An arginine, flanked by a proline and a phenylalanine, marks this site on sarcosine oxidase subunit gamma from Bacteroidota. It offers a binder both a positive charge and a long side chain to lie against.

Target sequence: MIAKGSPLDGMNVGSATTVSIRELPGMQSIDLRVAPGSEAQAAIIKVLDVDLPAKTGKISEGELNESYALCLAPDWWLIVGLIDTEEKLRLLKDQFHFSVVNVSGQRTTIELEGPNAREVLAHLWEQDLRDKNFPVGSVSQGLMAKAPVIVCHIAPNRYRLMVRSSFAVHLWKTLIDAAEEYLMPN

Starting minibinder, 69 residues: MKDYEKKMYERLDEFRKEFKEYAKKTPVDDLKVNADNYLEYWLNEKLGEQLPDDDFMELFDKIYEIVIG

Predicted starting complex, target first:
């Protein structure tokens, strides 16, 4: 459910001078699982338009134009954005054993941006978010507000969170509460 | 009972055994994160099922304690 009229849809709370929090609607995604070092992986790389990072915890290098990949495990990537290679990947399944599933709509993406974005996330995320341990181009998985969340460090002071859509409203409310001192002018 | 729920319960021991092996190899320590990720994969791979998010979470809630117990 991509374009529903939820509290998240079209909302951009906060300011650039502290932290802005907004939903990124319409993100497509493909769950890709393939044995590392296999002939299947080699064939997949040849048809992909996006860089498929080899190291767990990394995002595609280079410009994150329309799409990019998150390496979530040695055999597992989530390809996000506008994806035009799904059909090519499906054709490869006739020759190779691997998993490719269109999971668009299963997760909601929330973006936090601003000088205080890291501080807000640190209230809810137990892992170290400092650039030494979580530089730009990093992705990690864990619990946030008791829900599984994928956290991406997209650019300086810019993070994207991906959470199952059924938990999106709960996560949003928890983020707003954690960011309270930065969001309201009072 | 829905067809995918029947299939899942019939093969629950298979799922639990395979999940425990997956959890040993995953880079993530959190069992809930691992179970969420693996159930989605397993339903697609083994049962050919891709559930709407609400149905997935309902099934997940029903079986999670059984799987991690």
């Amino acid at each position: 459910m991509i374009a529903k009229g939820s509290p998240l849809d079209g909302m951009n709370v906060g300011s650039a001078t502290t932290v802005s929090i907004r939903e990124l609607p319409g993100m497509q995604s493909i769950d890709l699982r393939v044995a590392p070092g296999s002939e299947a992986q080699a064939a997949i790389i040849k048809v992909l338009d996006v860089d498929l990072p080899a190291k767990t915890g990394k995002i595609s290098e280079g410009e994150l134009n329309e799409s990019y990949a998150l390496c979530l495990a040695p055999d597992w990537w989530l390809i996000v954005g506008l994806i035009d290679t799904e059909e090519k990947l499906r054709l490869l399944k006739d020759q190779f054993h691997f998993s490719v599933v269109n999971v668009s709509g299963q997760r909601t993406t929330i973006e936090l941006e601003g000088p205080n974005a890291r501080e807000v996330l640190a209230h809810l995320w137990e892992q170290d978010l400092r650039d030494k341990n979580f530089p730009v181009g990093s992705v990690s998985q864990g619990l946030m507000a008791k829900a599984p969340v994928i956290v991406c460090h997209i650019a300086p002071n810019r993070y994207r969170l991906m959470v199952r859509s059924s938990f999106a409203v709960h996560l949003w409310k928890t983020l707003i509460d954690a960011a309270e001192e930065y969001l309201m002018p009072n | 009972m829905k067809d995918y729920e029947k299939k899942m319960y019939e093969r629950l021991d298979e799922f639990r055994k395979e999940f425990k092996e997956y959890a040993k190899k995953t880079p993530v320590d959190d069992l809930k994160v691992n179970a969420d990720n693996y159930l989605e994969y397993w339903l697609n791979e083994k049962l050919g099922e891709q559930l709407p998010d609400d149905d997935f979470m309902e099934l997940f809630d029903k079986i999670y304690e059984i799987v991690i117990g």

All structures and outcomes here are computed predictions about the interface, not measurements. The arginine is target Arg164, which the binder meets with its second and third helices. Every edit is made in the binder, on the best design so far.

The first mutant changes Asp36 to Ser and Glu40 to Gln, both second-helix residues that form salt bridges with target Arg164. The pair is predicted to weaken binding. Ser36 only grazes target Pro148, and Gln40 makes little contact, so the likely cost is giving up charge pairing with nothing in return.

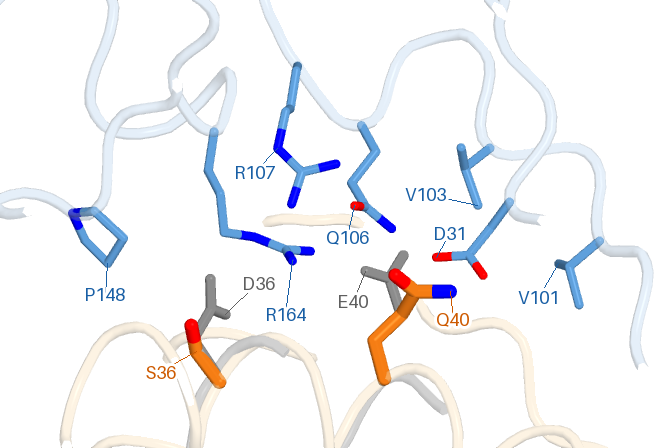
Asp36 to Ser and Glu40 to Gln near target Pro148 and Arg164, with old side chains gray, new ones orange and target residues blue. Each close-up shows one of several predicted models, with close polar atoms joined by dashes; a bond that most other predictions lack is treated as absent in the text.

Next come Val28 to Lys, Asp30 to Ser, Val33 to Phe and Met57 to Tyr. The first three positions cover the target strand from Gln141 to Leu143, while Met57 lies against target Arg164 and Phe167. This mutant is far less likely to bind, by the model, and finds no reliable placement. Crowding by Phe33 is one possible cause, but no edit is isolated.

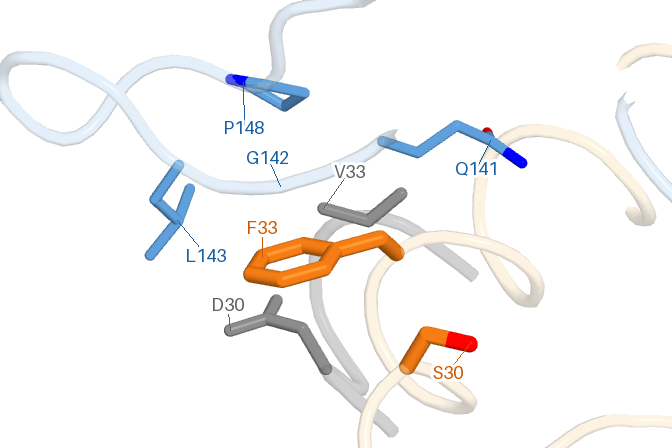
Val33 to Phe and Asp30 to Ser beside target Gln141, Gly142, Leu143 and Pro148.

Another mutant combines Asp30 to Tyr, Asp36 to Tyr, Asp53 to Trp and Met57 to Trp. Asp30 touches target Leu143, the others meet target Arg164, and Asp53 also hydrogen-bonds to target Ser166. The set is predicted to be severely damaging. No dependable complex emerges, perhaps because bulky rings displace compact polar partners.

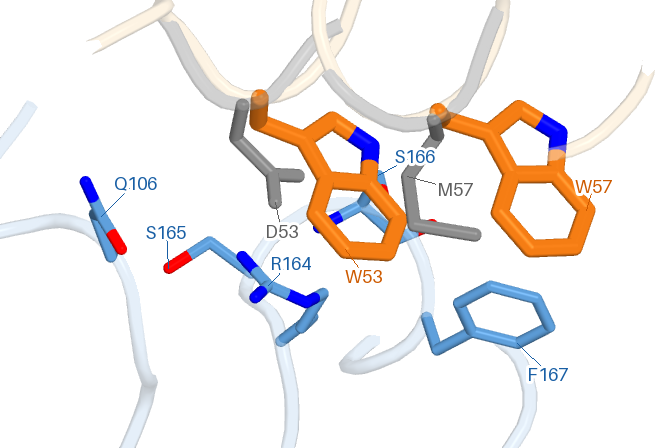
Asp53 to Trp and Met57 to Trp, overlaid on the earlier pose near target Arg164, Ser166 and Phe167.

Phe56 to Tyr adds a hydroxyl to a third-helix ring that rests on target Arg164. The edit is predicted to be beneficial and is carried forward. Tyr56 keeps that contact, and binder Glu45 gains a hydrogen bond to target Ser99. The hydroxyl has no evident partner, so a small shift in seating may be responsible.

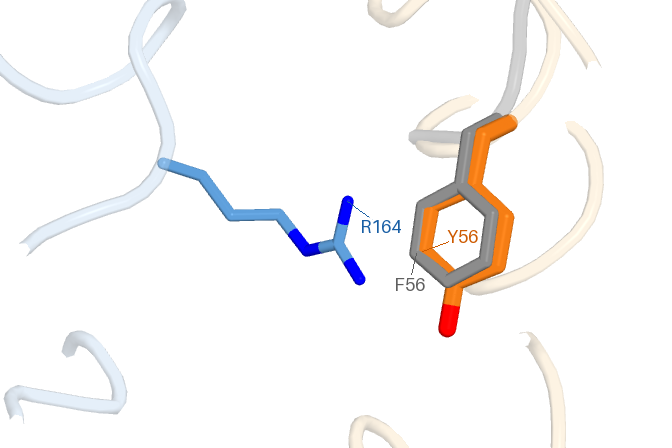
Phe56 to Tyr beside target Arg164.

Now consider Pro27 to Tyr, Val33 to Leu, Glu45 to Tyr and Gln50 to Trp. On the target, the old residues respectively touch Thr56 and Ala73, the patch around Gly142, Ser99, and Val101 and Asn102. The modelled interface deteriorates sharply. The binder's position becomes uncertain, leaving no contacts from which to assign blame.

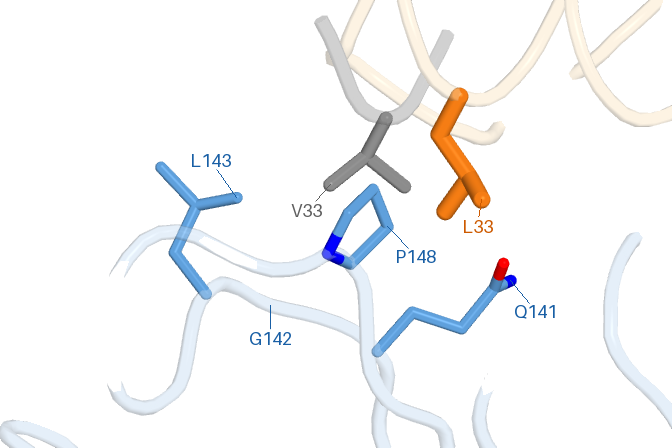
Val33 to Leu near target Gln141, Gly142, Leu143 and Pro148.

Asp30 to Met alters a loop contact with target Leu143, and the accompanying Glu40 to Ser alters a partner of target Gln106 and Arg164. Together they are predicted to be deleterious. Met30 moves onto target Gln141 and Gly142, while binder Pro27 and Val28 lose their contacts. The loop probably shifts, and Ser40 seems too short to engage the target.

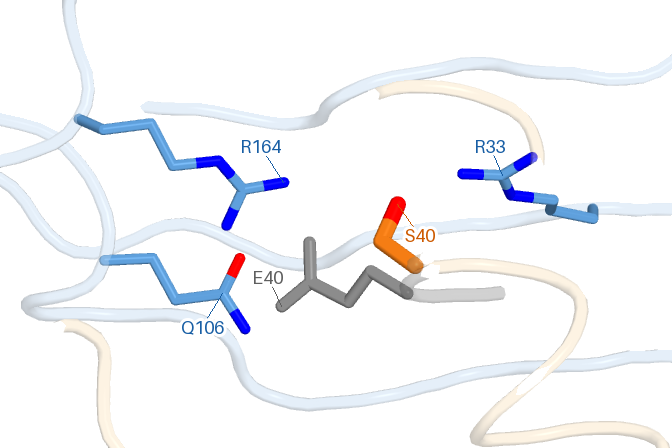
Glu40 to Ser near target Arg33, Gln106 and Arg164.

Val33 to Leu returns with Glu45 to Gln. The valine sits against target Gln141, Gly142, Leu143 and Pro148, and the glutamate bonds to target Ser99. Predicted binding weakens greatly. Gln45 keeps the hydrogen bond, but Leu33 loses target Leu143, and binder Lys32 loses target Leu143 and Pro148. This suggests a snug space at position 33, although Gln45 may contribute.

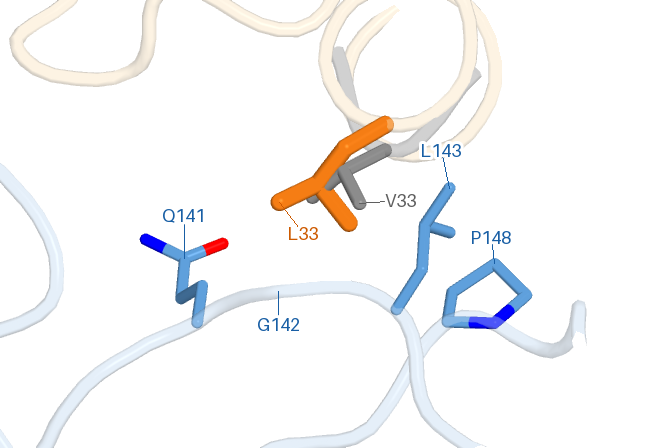
Val33 to Leu with target Gln141, Gly142, Leu143 and Pro148.

Asp61 to Glu and Ile66 to Glu change third-helix residues with no lasting target contact. The pair is predicted to be advantageous, and both edits are kept. Neither glutamate engages the target. Binder Leu51 gains a backbone hydrogen bond to target Gln106 as Glu40 loses its own bond there, and binder Asp53 loses its salt bridge. These contacts do not readily explain the gain.

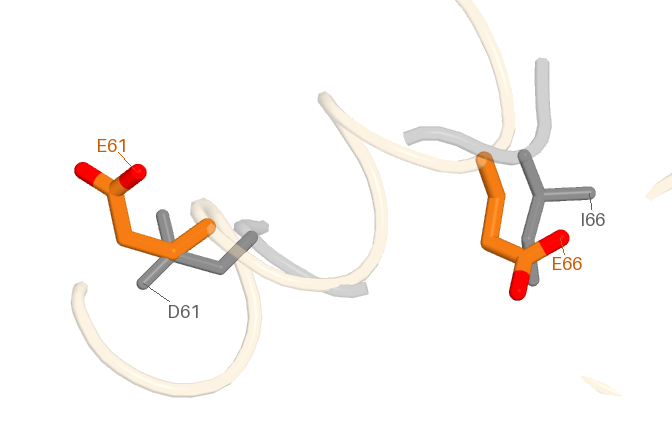
Asp61 to Glu and Ile66 to Glu, with no target residue close enough to draw.

The next mutant carries Asp36 to Phe, Glu45 to Ile, Asp54 to Ala and Met57 to Tyr. Asp36 and Met57 meet target Arg164, Glu45 bonds to target Ser99, and Asp54 brushes target Ser166. By the model, binding becomes much less likely, with no trustworthy arrangement of the chains. Losing the Asp36 salt bridge is one plausible cause among several.

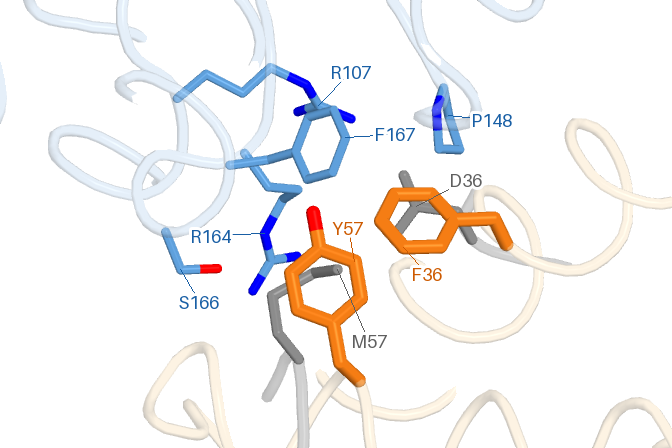
Asp36 to Phe and Met57 to Tyr near target Pro148, Arg164 and Phe167.

Glu18 to Asp, away from the interface, is paired with Glu40 to Tyr. Glu40 bridges to target Arg164 but also lies near the like-charged target Asp31. The edits are predicted to be neutral and are not kept. Tyr40 leans on target Gln106, while binder Val33, Asn44 and Gln50 shed contacts, so gains and losses may cancel.

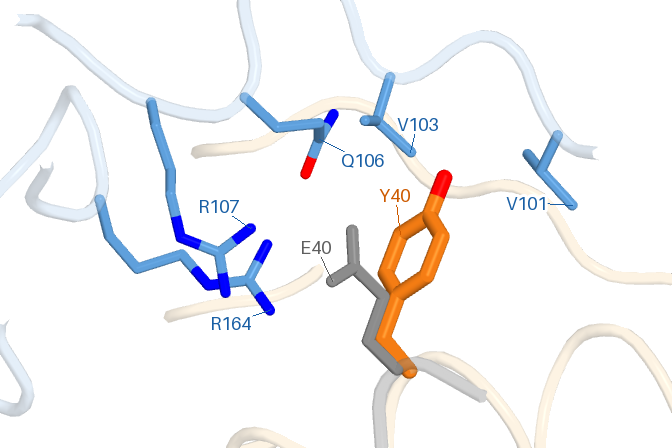
Glu40 to Tyr near target Val103, Gln106 and Arg164.

What does Glu40 to Tyr do alone, replacing the same acid between target Asp31 and Arg164? It is predicted to be tolerated, without gain, and the best design so far stands. The ring lies across target Val103, Gln106 and Arg164. Packing and relief of repulsion apparently offset the lost salt bridge.

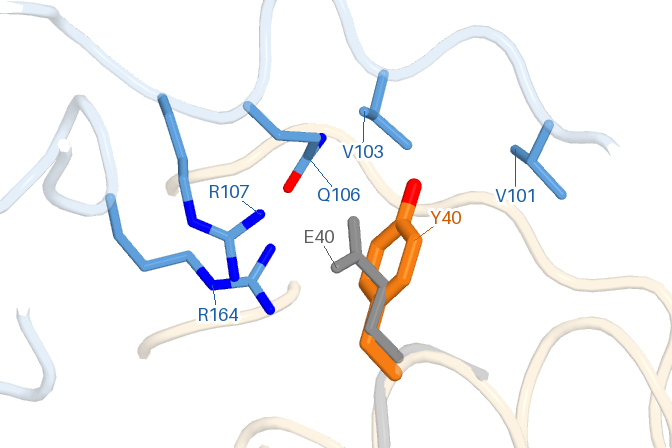
Glu40 to Tyr among target Val101, Val103, Gln106 and Arg164.

Glu40 to Tyr then joins Ala23 to Val, Thr26 to Ser and Asp55 to Glu. Of the old residues, only Glu40 steadily contacts the target. The modelled interface improves, and all four edits are carried forward. Tyr40 sits as it does alone, but binder Asn44 now retains its contact with target Val101. Since tyrosine alone is neutral, the other edits may help indirectly, though none engages the target.

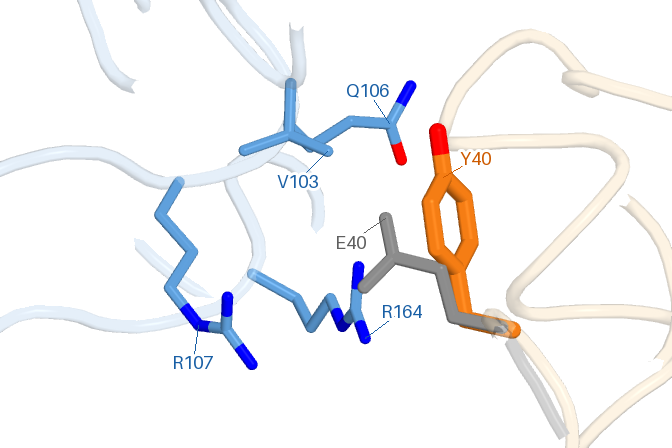
Glu40 to Tyr beside target Val103, Gln106, Arg107 and Arg164.

Asp36 to Gln and Tyr40 to His change a salt bridge and a ring contact, both involving target Arg164. This mutant is predicted to be strongly deleterious and cannot be placed reliably. With Glu40 already gone, the charge on Asp36 may be especially hard to spare.

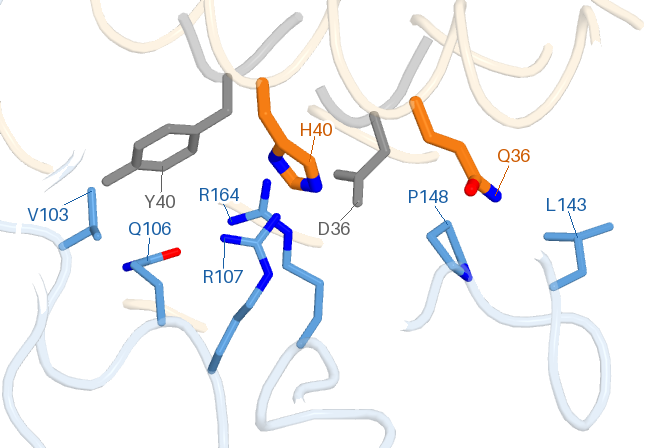
Tyr40 to His and Asp36 to Gln, overlaid on the earlier pose near target Gln106, Pro148 and Arg164.

Take next Tyr40 to Gln, Tyr41 to His, Gln50 to Asp and Tyr56 to Phe. Tyr40 and Tyr56 touch target Arg164, Tyr41 target Arg33, and Gln50 target Val101. The combination is predicted to weaken binding. Yet Gln40 hydrogen-bonds to target Asp31, Gln106 and Arg164, the other positions keep their partners, and binder Asp53 regains its salt bridge. The contacts leave the decline unexplained, though undoing the favorable Tyr56 probably contributes.

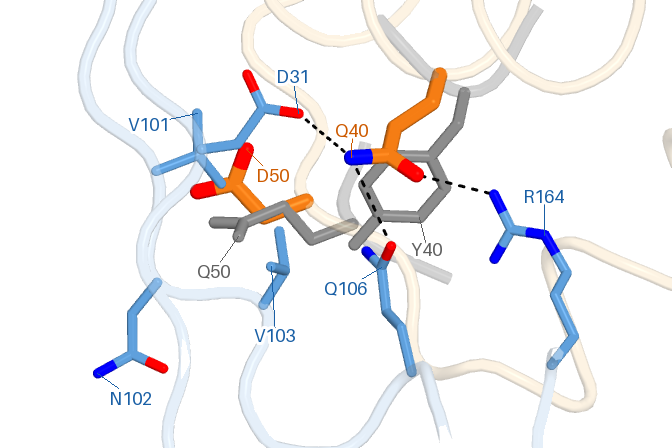
Tyr40 to Gln and Gln50 to Asp near target Asp31, Val101, Gln106 and Arg164.

Tyr56 to Gln exchanges a ring lying against target Arg164 for a flexible amide. The edit is predicted to be damaging. Gln56 hydrogen-bonds to the arginine and new bonds appear elsewhere, but binder Tyr40 also stops resting on it. Ring packing here seems worth more than the added hydrogen bonds.

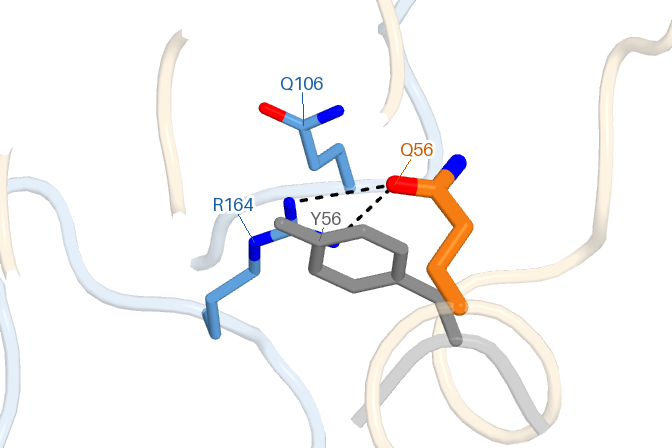
Tyr56 to Gln beside target Gln106 and Arg164.

The best design overall carries Ala23 to Val, Thr26 to Ser, Glu40 to Tyr, Asp55 to Glu, Phe56 to Tyr, Asp61 to Glu and Ile66 to Glu. Its interface is confidently modelled, and it is predicted to be far more likely to bind than the starting design.

Final sequence: MKDYEKKMYERLDEFRKEFKEYVKKSPVDDLKVNADNYLYYWLNEKLGEQLPDDEYMELFEKIYEEVIG

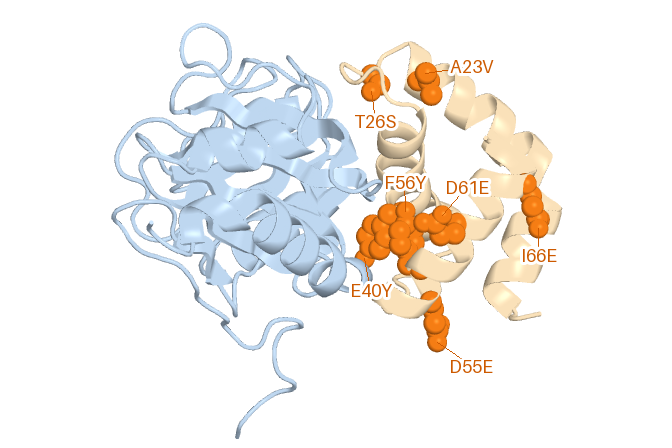
The final complex, with the target pale blue, the binder pale orange and changed side chains as orange spheres.

The predictions favor a binder that surrounds target Arg164 with both charge and packing: aspartate at 36, tyrosine at 56 and methionine at 57. Position 40 accepts glutamate or tyrosine. A compact valine at 33 suits the patch around target Gly142 and Pro148. Further polar contacts link binder Lys32 to the backbone of target Lys146, binder Asn37 to target Arg33 and Gln141, and binder Asp53 to target Ser166.

The predictions disfavor trading the ring at 56 for an amide. They also argue against removing the acid at 36, enlarging 33 or placing a ring at 57, although those edits appear only in combination with others.